Target, an archaeal DUF1684 domain-containing protein: MKTEFEQEVLSLRVDKDSFKNDMDSPIPRNERPNFKGLNYFPPDRGYRVTSKLERFDTPKPTMIATSTGTRKAYLRYGVITFGIKGRDLRLIVYKSAEDPYARSLFIPFSDETSGRETYAAGRYLDLEGQGGDDYELDFNPAYKSYCAYGEQYTCPIPSIENKLAVKILAGEKNYK

Starting binder, a nanobody: EVQLVESGGGLVQAGGSLRLSCVASGITIRLHVMAWYRQPPGNERDWVATIYDDTALYADSVKGRFTVSRDNAKNTLYLQMNSLEPEDTATYYCWDFNNRIWGQGTLVTVSS

Predicted starting complex, target first:
Amino acid sequence: MKTEFEQEVLSLRVDKDSFKNDMDSPIPRNERPNFKGLNYFPPDRGYRVTSKLERFDTPKPTMIATSTGTRKAYLRYGVITFGIKGRDLRLIVYKSAEDPYARSLFIPFSDETSGRETYAAGRYLDLEGQGGDDYELDFNPAYKSYCAYGEQYTCPIPSIENKLAVKILAGEKNYK
Amino acid sequence: EVQLVESGGGLVQAGGSLRLSCVASGITIRLHVMAWYRQPPGNERDWVATIYDDTALYADSVKGRFTVSRDNAKNTLYLQMNSLEPEDTATYYCWDFNNRIWGQGTLVTVSS
């Protein structure tokens, strides 16, 4: 019997699968009829953790390098600190400087699964603004960029500051 | 009452220049993250530039041609637009990320 947590995570994964039908879907057209869903690590509550987000006093505008050599504009919003499996970790959190209505915070990261079980250029988290400093940070929905599906896409690359020296065994694995 | 009011738009020939202004009232924008966006006719609003303090970022399509700046004494944000092209035709809006408020917009038309 699946727990409520497992059902929640699996339900979100089913919802994600409909992206194959998006007009800009990264799933190649010839593969869509046989698309059976993405590959993931098993749902793991150990990768949903209580965290602290400390906003920078100065949310400095910065350009993040992308896979195509171009750059995208973000605000360097803050630092989120958290523990995973007894290890203290931190990630720089960004907010889009291009989308005025973006509510989500953006966390590009890489870890010791990158280029092994997961996409070589790292993965992303989106974090919903909650007001205040306490956040639930969940790696179970960690996702790979469209660049994992094709070279035509332009995708932010995680900086060295966001390279975690641990394996994050949650979220999306390599597509193929 | 917080307001942002853009001005300086108009009709200009390709290759020309315009300077847009965005005057803020009811707030002080000195420590705010401010931005310019543009909405071409029949299209979505596109990002142009963002400025905080002395740091400015630009969309690739305008980099090297447009300069965003600020006069804190006048509580005013500027957009200097040089080497204008017909593709720059749009309504230009200023945006305050801190207060999440738009100005009313100023129309720029670039003729060939």
């Amino acid at each position: 019997m699946k727990t409520e947590f497992e059902q929640e995570v699996l339900s979100l994964r089913v919802d994600k699968d409909s992206f194959k039908n998006d007009m800009d879907s990264p799933i190649p057209r010839n593969e869509r009829p046989n698309f059976k869903g993405l590959n993931y690590f098993p749902p793991d509550r150990g990768y949903r953790v209580t965290s602290k987000l400390e906003r920078f006093d100065t949310p400095k505008p910065t350009m993040i390098a992308t896979s195509t050599g171009t750059r995208k504009a973000y605000l360097r919003y803050g630092v989120i600190t958290f523990g995973i499996k007894g290890r203290d970790l931190r990630l720089i959190v960004y907010k889009s400087a291009e989308d005025p209505y973006a509510r989500s915070l953006f966390i590009p990261f890489s870890d010791e699964t990158s280029g092994r079980e997961t996409y070589a250029a790292g993965r992303y988290l989106d974090l919903e603004g909650q007001g205040g400093d306490d956040y639930e940070l969940d790696f179970n929905p960690a996702y790979k960029s469209y660049c994992a599906y094709g070279e035509q896409y332009t995708c932010p690359i995680p900086s060295i500051e966001n390279k975690l020296a641990v394996k994050i065994l949650a979220g999306e694995k390599n597509y193929k | 009452e917080v307001q942002l009011v853009e001005s300086g738009g108009g009709l200009v020939q390709a290759g020309g220049s315009l300077r847009l202004s965005c005057v803020a009232s009811g707030i002080t924008i000195r420590l705010h993250v401010m931005a310019w966006y543009r909405q071409p006719p029949g299209n979505e609003r596109d990002w142009v530039a963002t400025i905080y303090d002395d740091t400015a970022l630009y969309a690739d399509s305008v980099k090297g041609r447009f300069t965003v700046s600020r006069d804190n004494a006048k509580n005013t944000l500027y957009l200097q637009m040089n080497s204008l092209e017909p593709e720059d035709t749009a309504t230009y809006y200023c945006w305050d990320f801190n207060n999440r408020i738009w100005g009313q917009g100023t129309l720029v038309t670039v003729s060939s």

The target's site comprises strand residues K60 to M63, A73 to L75 and K95, and loop residues D57 to P59 and A97 to Y101. Nanobody numbering is sequential, not an antibody scheme, and all substitutions are in the binder. Every structure and binding outcome here is computed, not measured.

## Step 1

Q: Is this binder predicted to be improved by Y52F/L57F?

A: It appears not; binding worsens greatly. In CDR2, Y52 rests on target T58, P59 and P61, and L57 on target P61, T62, M63 and A73. The variant cannot be placed reliably, so either the lost hydroxyl or the added bulk could be responsible.

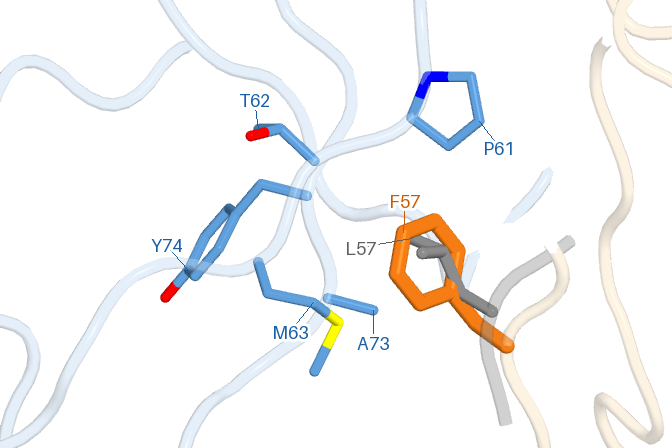
L57F beside target P61, T62, M63 and A73, with the old side chain gray, the new one orange and target residues blue. Only one of the repeated predictions is pictured each time, with dashes for its possible hydrogen bonds; some don't hold up in repeat predictions, and the text doesn't count them.

## Step 2

Q: Up, down or flat: how does Y52F/T55K affect predicted binding?

A: Down. Binder T55 lies against target P61, and lysine would put a long, charged chain by that nonpolar ring. Y52 again loses its hydroxyl, and with no dependable model the cause stays open.

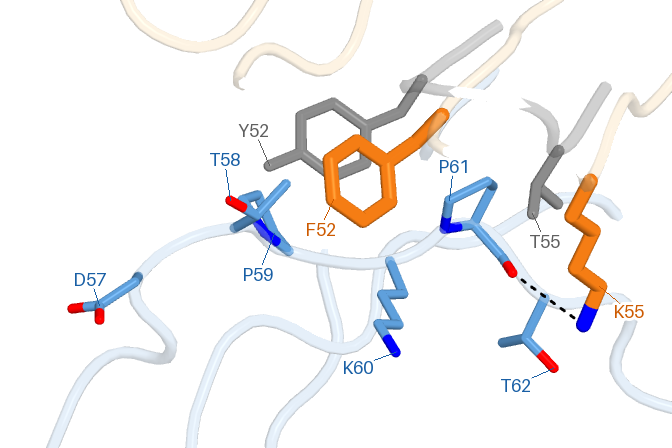
Y52F/T55K with target D57 to T62.

## Step 3

Q: Would V33G/L57W tighten or loosen the modelled grip on the target?

A: Loosen it, considerably. Glycine removes the CDR1 side chain that touches target L75, while tryptophan may be too big for leucine's place by target P61 and M63. The new binding geometry is uncertain.

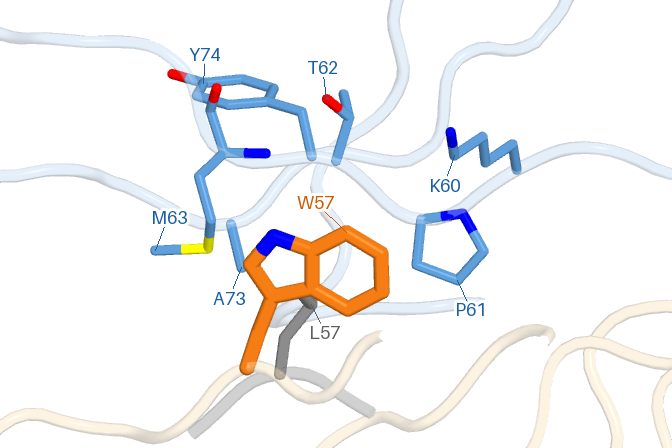
L57W with target K60 to M63, A73 and Y74.

## Step 4

Q: Is predicted binding better after T50Y/Y52L, or not?

A: Not. It's much worse. The small T50 in CDR2 hydrogen-bonds to the backbone of target A97, where tyrosine may not fit. Leucine at 52 gives up a flat ring against target P59 and P61. No trustworthy pose is available to test either idea.

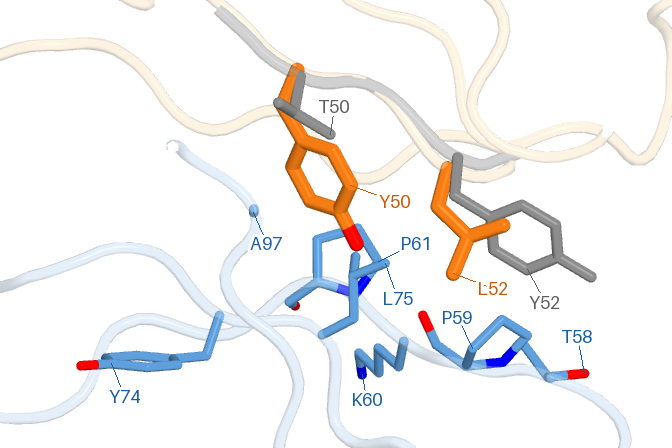
T50Y/Y52L laid onto the earlier design's pose, near target P59, P61 and A97.

## Step 5

Q: Do the predictions show an improvement from V33Y/L57F?

A: It appears not; binding falls sharply, and the complex is unresolved. Large rings replace the aliphatic side chains facing target L75 and the P61 to M63 stretch. Every aromatic tried at binder 57 has fared badly, which suggests limited room, though each came with another substitution.

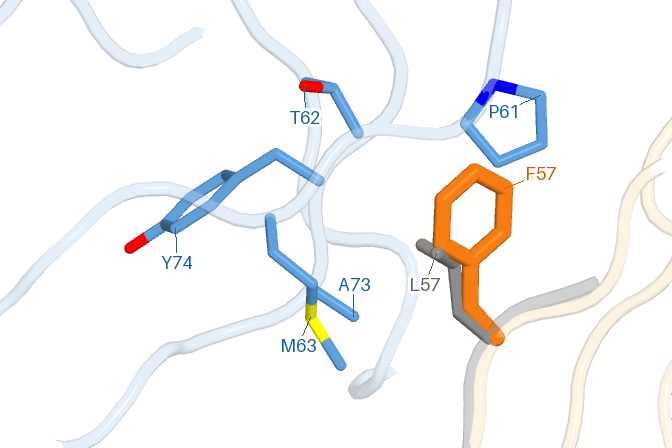
L57F laid onto the earlier design's pose, near target P61, M63 and A73.

## Step 6

Q: Up, down or flat: where does F97M/R100K send predicted binding?

A: Far down, without a reliable pose. In CDR3, F97 sits against target A97 and P100, and methionine lacks its rigid face. Binder R100 hydrogen-bonds to the target's P100 backbone but lies near the positive target residues K95 and R103, and lysine keeps that like charge.

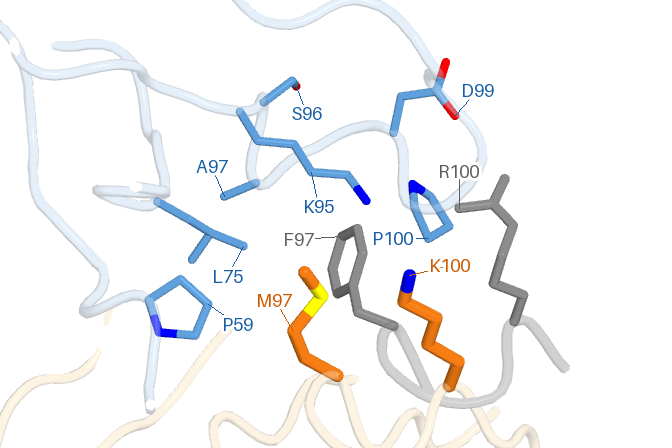
F97M/R100K near target L75, K95, A97 and P100.

## Step 7

Q: Would V33T/R100S be expected to tighten or loosen the grip?

A: Tighten it, greatly, and this becomes the working design. Where valine touched target L75, the similarly sized T33 hydrogen-bonds to the backbone of target P59. S100 makes no lasting contact, giving up arginine's hydrogen bond but also its likely repulsion by target K95 and R103. Either substitution could drive the gain.

Nearby, the hydrogen bond to target A97's backbone passes from framework W47 to Y37, and W47 now leans on that alanine. Binder F97 shifts from target A97 to P59, and binder L57 leaves target T62.

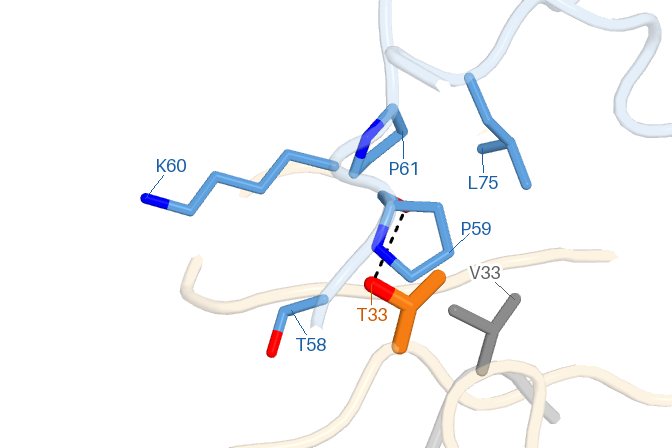
V33T with target T58 to P61 and L75.

## Step 8

Q: Is computed binding better after L31Y/N98Y, or not?

A: Not. It's far worse. L31 in CDR1 only grazes target T58, but N98 in CDR3 rests on that residue and hydrogen-bonds to it and to the target's D57 backbone. Tyrosine probably cannot reproduce this close polar fit, though the variant's placement is uncertain.

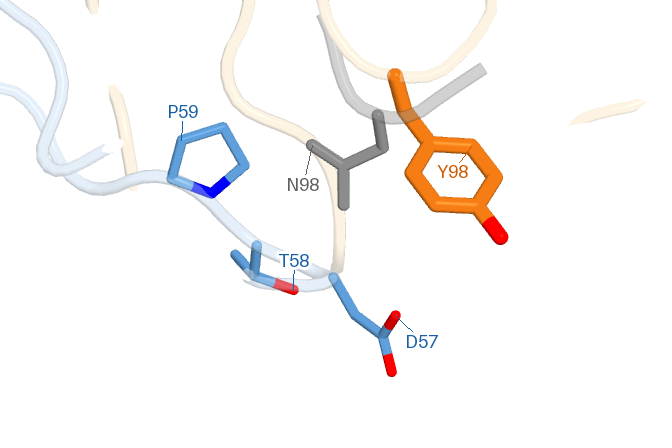
N98Y with target D57, T58 and P59.

## Step 9

Q: Is the binder predicted to be improved by L31F/F97L?

A: It appears not; binding worsens markedly. The backbone of F31 gains a hydrogen bond to target T58, and L97 touches target P59 and L75 just as phenylalanine did. These contacts do not explain the drop, though leucine may cover that patch less fully than a ring.

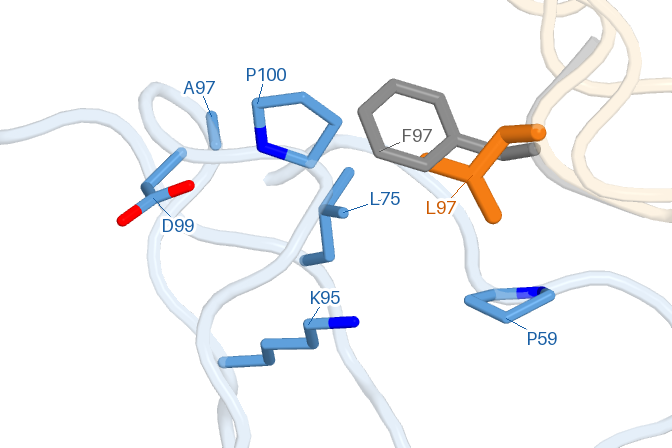
F97L near target P59, L75, A97 and P100.

## Step 10

Q: Up, down or flat: what does A56I/F97Y do to predicted binding?

A: Flat, so neither is kept. Binder 56, in CDR2, has no persistent contact before or after. Y97 still covers target P59 and L75, reaches target P100 and hydrogen-bonds to the target's A97 backbone, while its own backbone bonds to target R55. Binder N98, however, loses its bond to target D57, which may offset those additions.

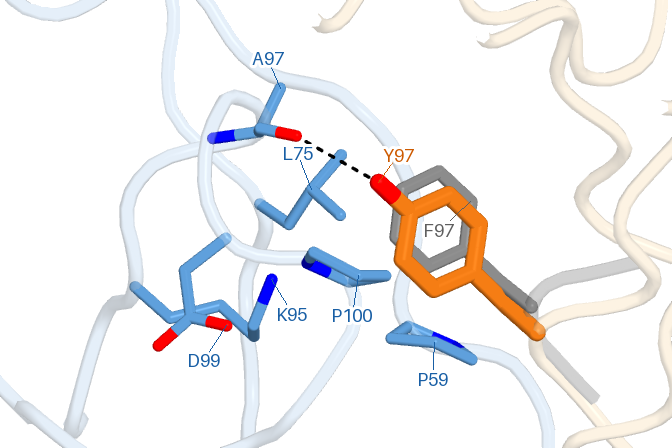
F97Y near target P59, L75, A97 and P100.

## Step 11

Q: Would T50E/Y52L tighten or loosen the computed grip?

A: Loosen it, by a lot, leaving no credible pose. Binder T50 now only brushes target L75 and A97, a nonpolar setting that probably suits glutamate poorly. Leucine again removes the ring at 52, which in the working design lies on target T58, K60 and P61.

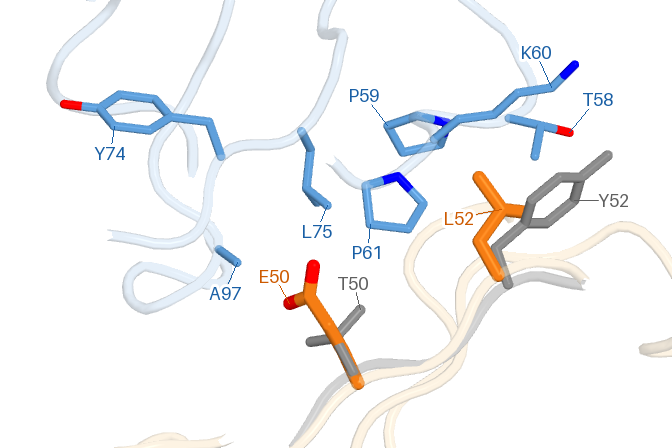
T50E/Y52L laid onto the earlier design's pose, near target P61, L75 and A97.

## Step 12

Q: Is modelled binding better after T50Y/T55M, or not?

A: Not. It's much worse, and the geometry is unclear. Both threonines give way to larger residues, one by target L75 and A97, the other on target P61. Crowding would fit all the results at binder 50, where light contact need not mean spare room.

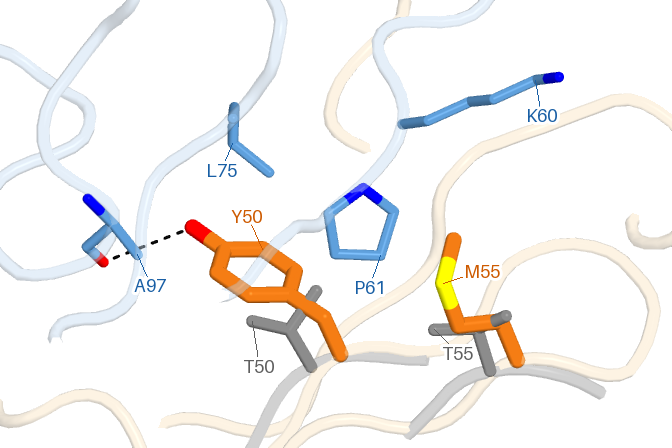
T50Y/T55M with target K60, P61, L75 and A97.

## Step 13

Q: Do the predictions show an improvement from F97Y/N98T?

A: It appears so, and both join the working design. Y97 again adds contact with target P100 and a hydrogen bond to the target's A97 backbone. T98 keeps only asparagine's hydrogen bond to target T58, but binder T33 now also bonds to T58 through both backbone and side chain. Since F97Y was flat alongside A56I, its partner seems to matter; the smaller T98 may let CDR1 settle closer.

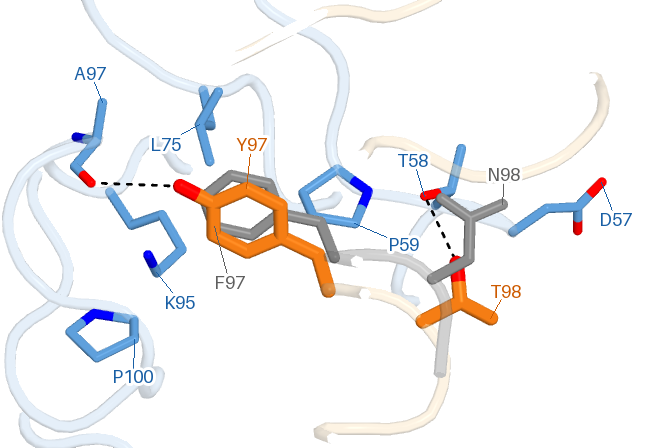
F97Y/N98T near target T58, P59, L75, A97 and P100.

## Step 14

Q: Up, down or flat: how does Y97R/T98R affect predicted binding?

A: Steeply down, with no dependable model. Long, charged chains replace the ring on target P59, L75 and P100 and the small hydrogen-bond partner of target T58. They may also bring back repulsion near target K95.

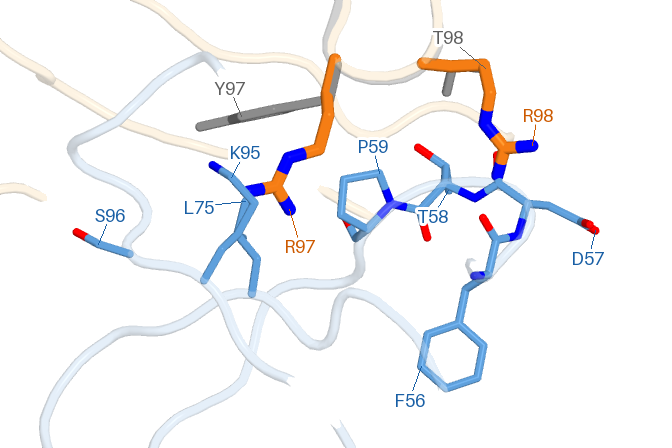
Y97R/T98R laid onto the earlier design's pose, near target T58, P59, L75 and K95.

## Step 15

Q: Would L31D/H32Y be expected to tighten or loosen the grip?

A: Tighten it, so both are carried forward. These CDR1 positions merely skim target T58 before and after, and binder T33 loses its packing against target P59. The contacts do not account for the gain; an effect on loop shape or overall charge is possible.

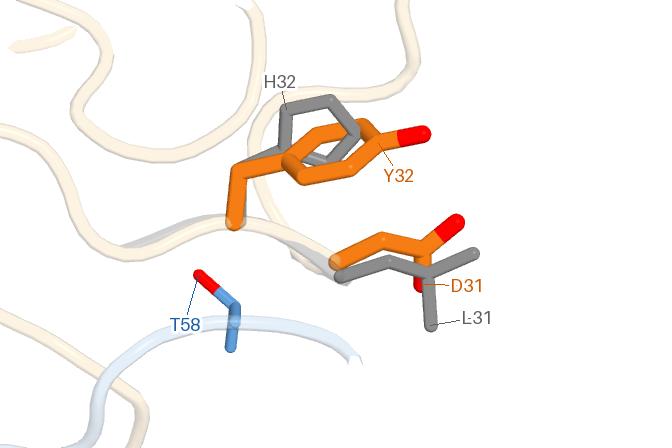
L31D/H32Y beside target T58.

## Step 16

Q: Is predicted binding better after Y32E/T55S, or not?

A: Not. It's far worse. E32 skims target T58 as tyrosine did, while S55, lacking threonine's methyl group, nearly loses touch with target P61. Binder W95 also loses a hydrogen bond to the target's P100 backbone, although W102 gains packing on target Y101. Thinner cover on P61 may contribute, but Y32E could matter too.

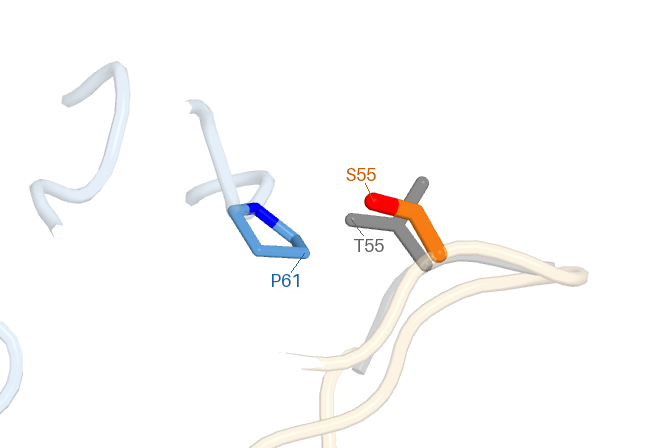
T55S beside target P61.

## What this target wants

The best design comes from step 15 and carries L31D/H32Y/V33T/F97Y/N98T/R100S. It is predicted to bind far better than the start, with a confidently modelled interface.

Final sequence: EVQLVESGGGLVQAGGSLRLSCVASGITIRDYTMAWYRQPPGNERDWVATIYDDTALYADSVKGRFTVSRDNAKNTLYLQMNSLEPEDTATYYCWDYTNSIWGQGTLVTVSS

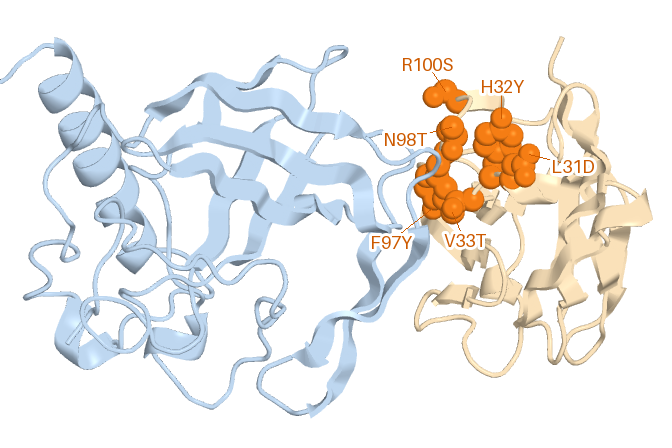
The final complex, with the target pale blue, the binder pale orange and side chains that differ from the start as orange spheres.

The predictions favor small hydrogen-bonding residues, binder T33 and T98, at target T58, with T33 also reaching the target's P59 backbone. They favor an aromatic at binder 97, where tyrosine spans target P59, L75 and P100 and bonds to the target's A97 backbone. Around target P61, they favor keeping the ring of Y52, the compact T55 and the aliphatic L57. The untested binder aromatics Y37, W47, W95 and W102 hold the target's A97 to Y101 loop. Binder D31 and Y32 are favored for reasons that remain unclear.

The predictions argue against large residues at binder 33, 50, 55, 57 and 98, aromatics at 31, loss of the ring at 52 or 97, and positive charge near target K95 and R103. Because all substitutions came in pairs, each single-position preference is an inference.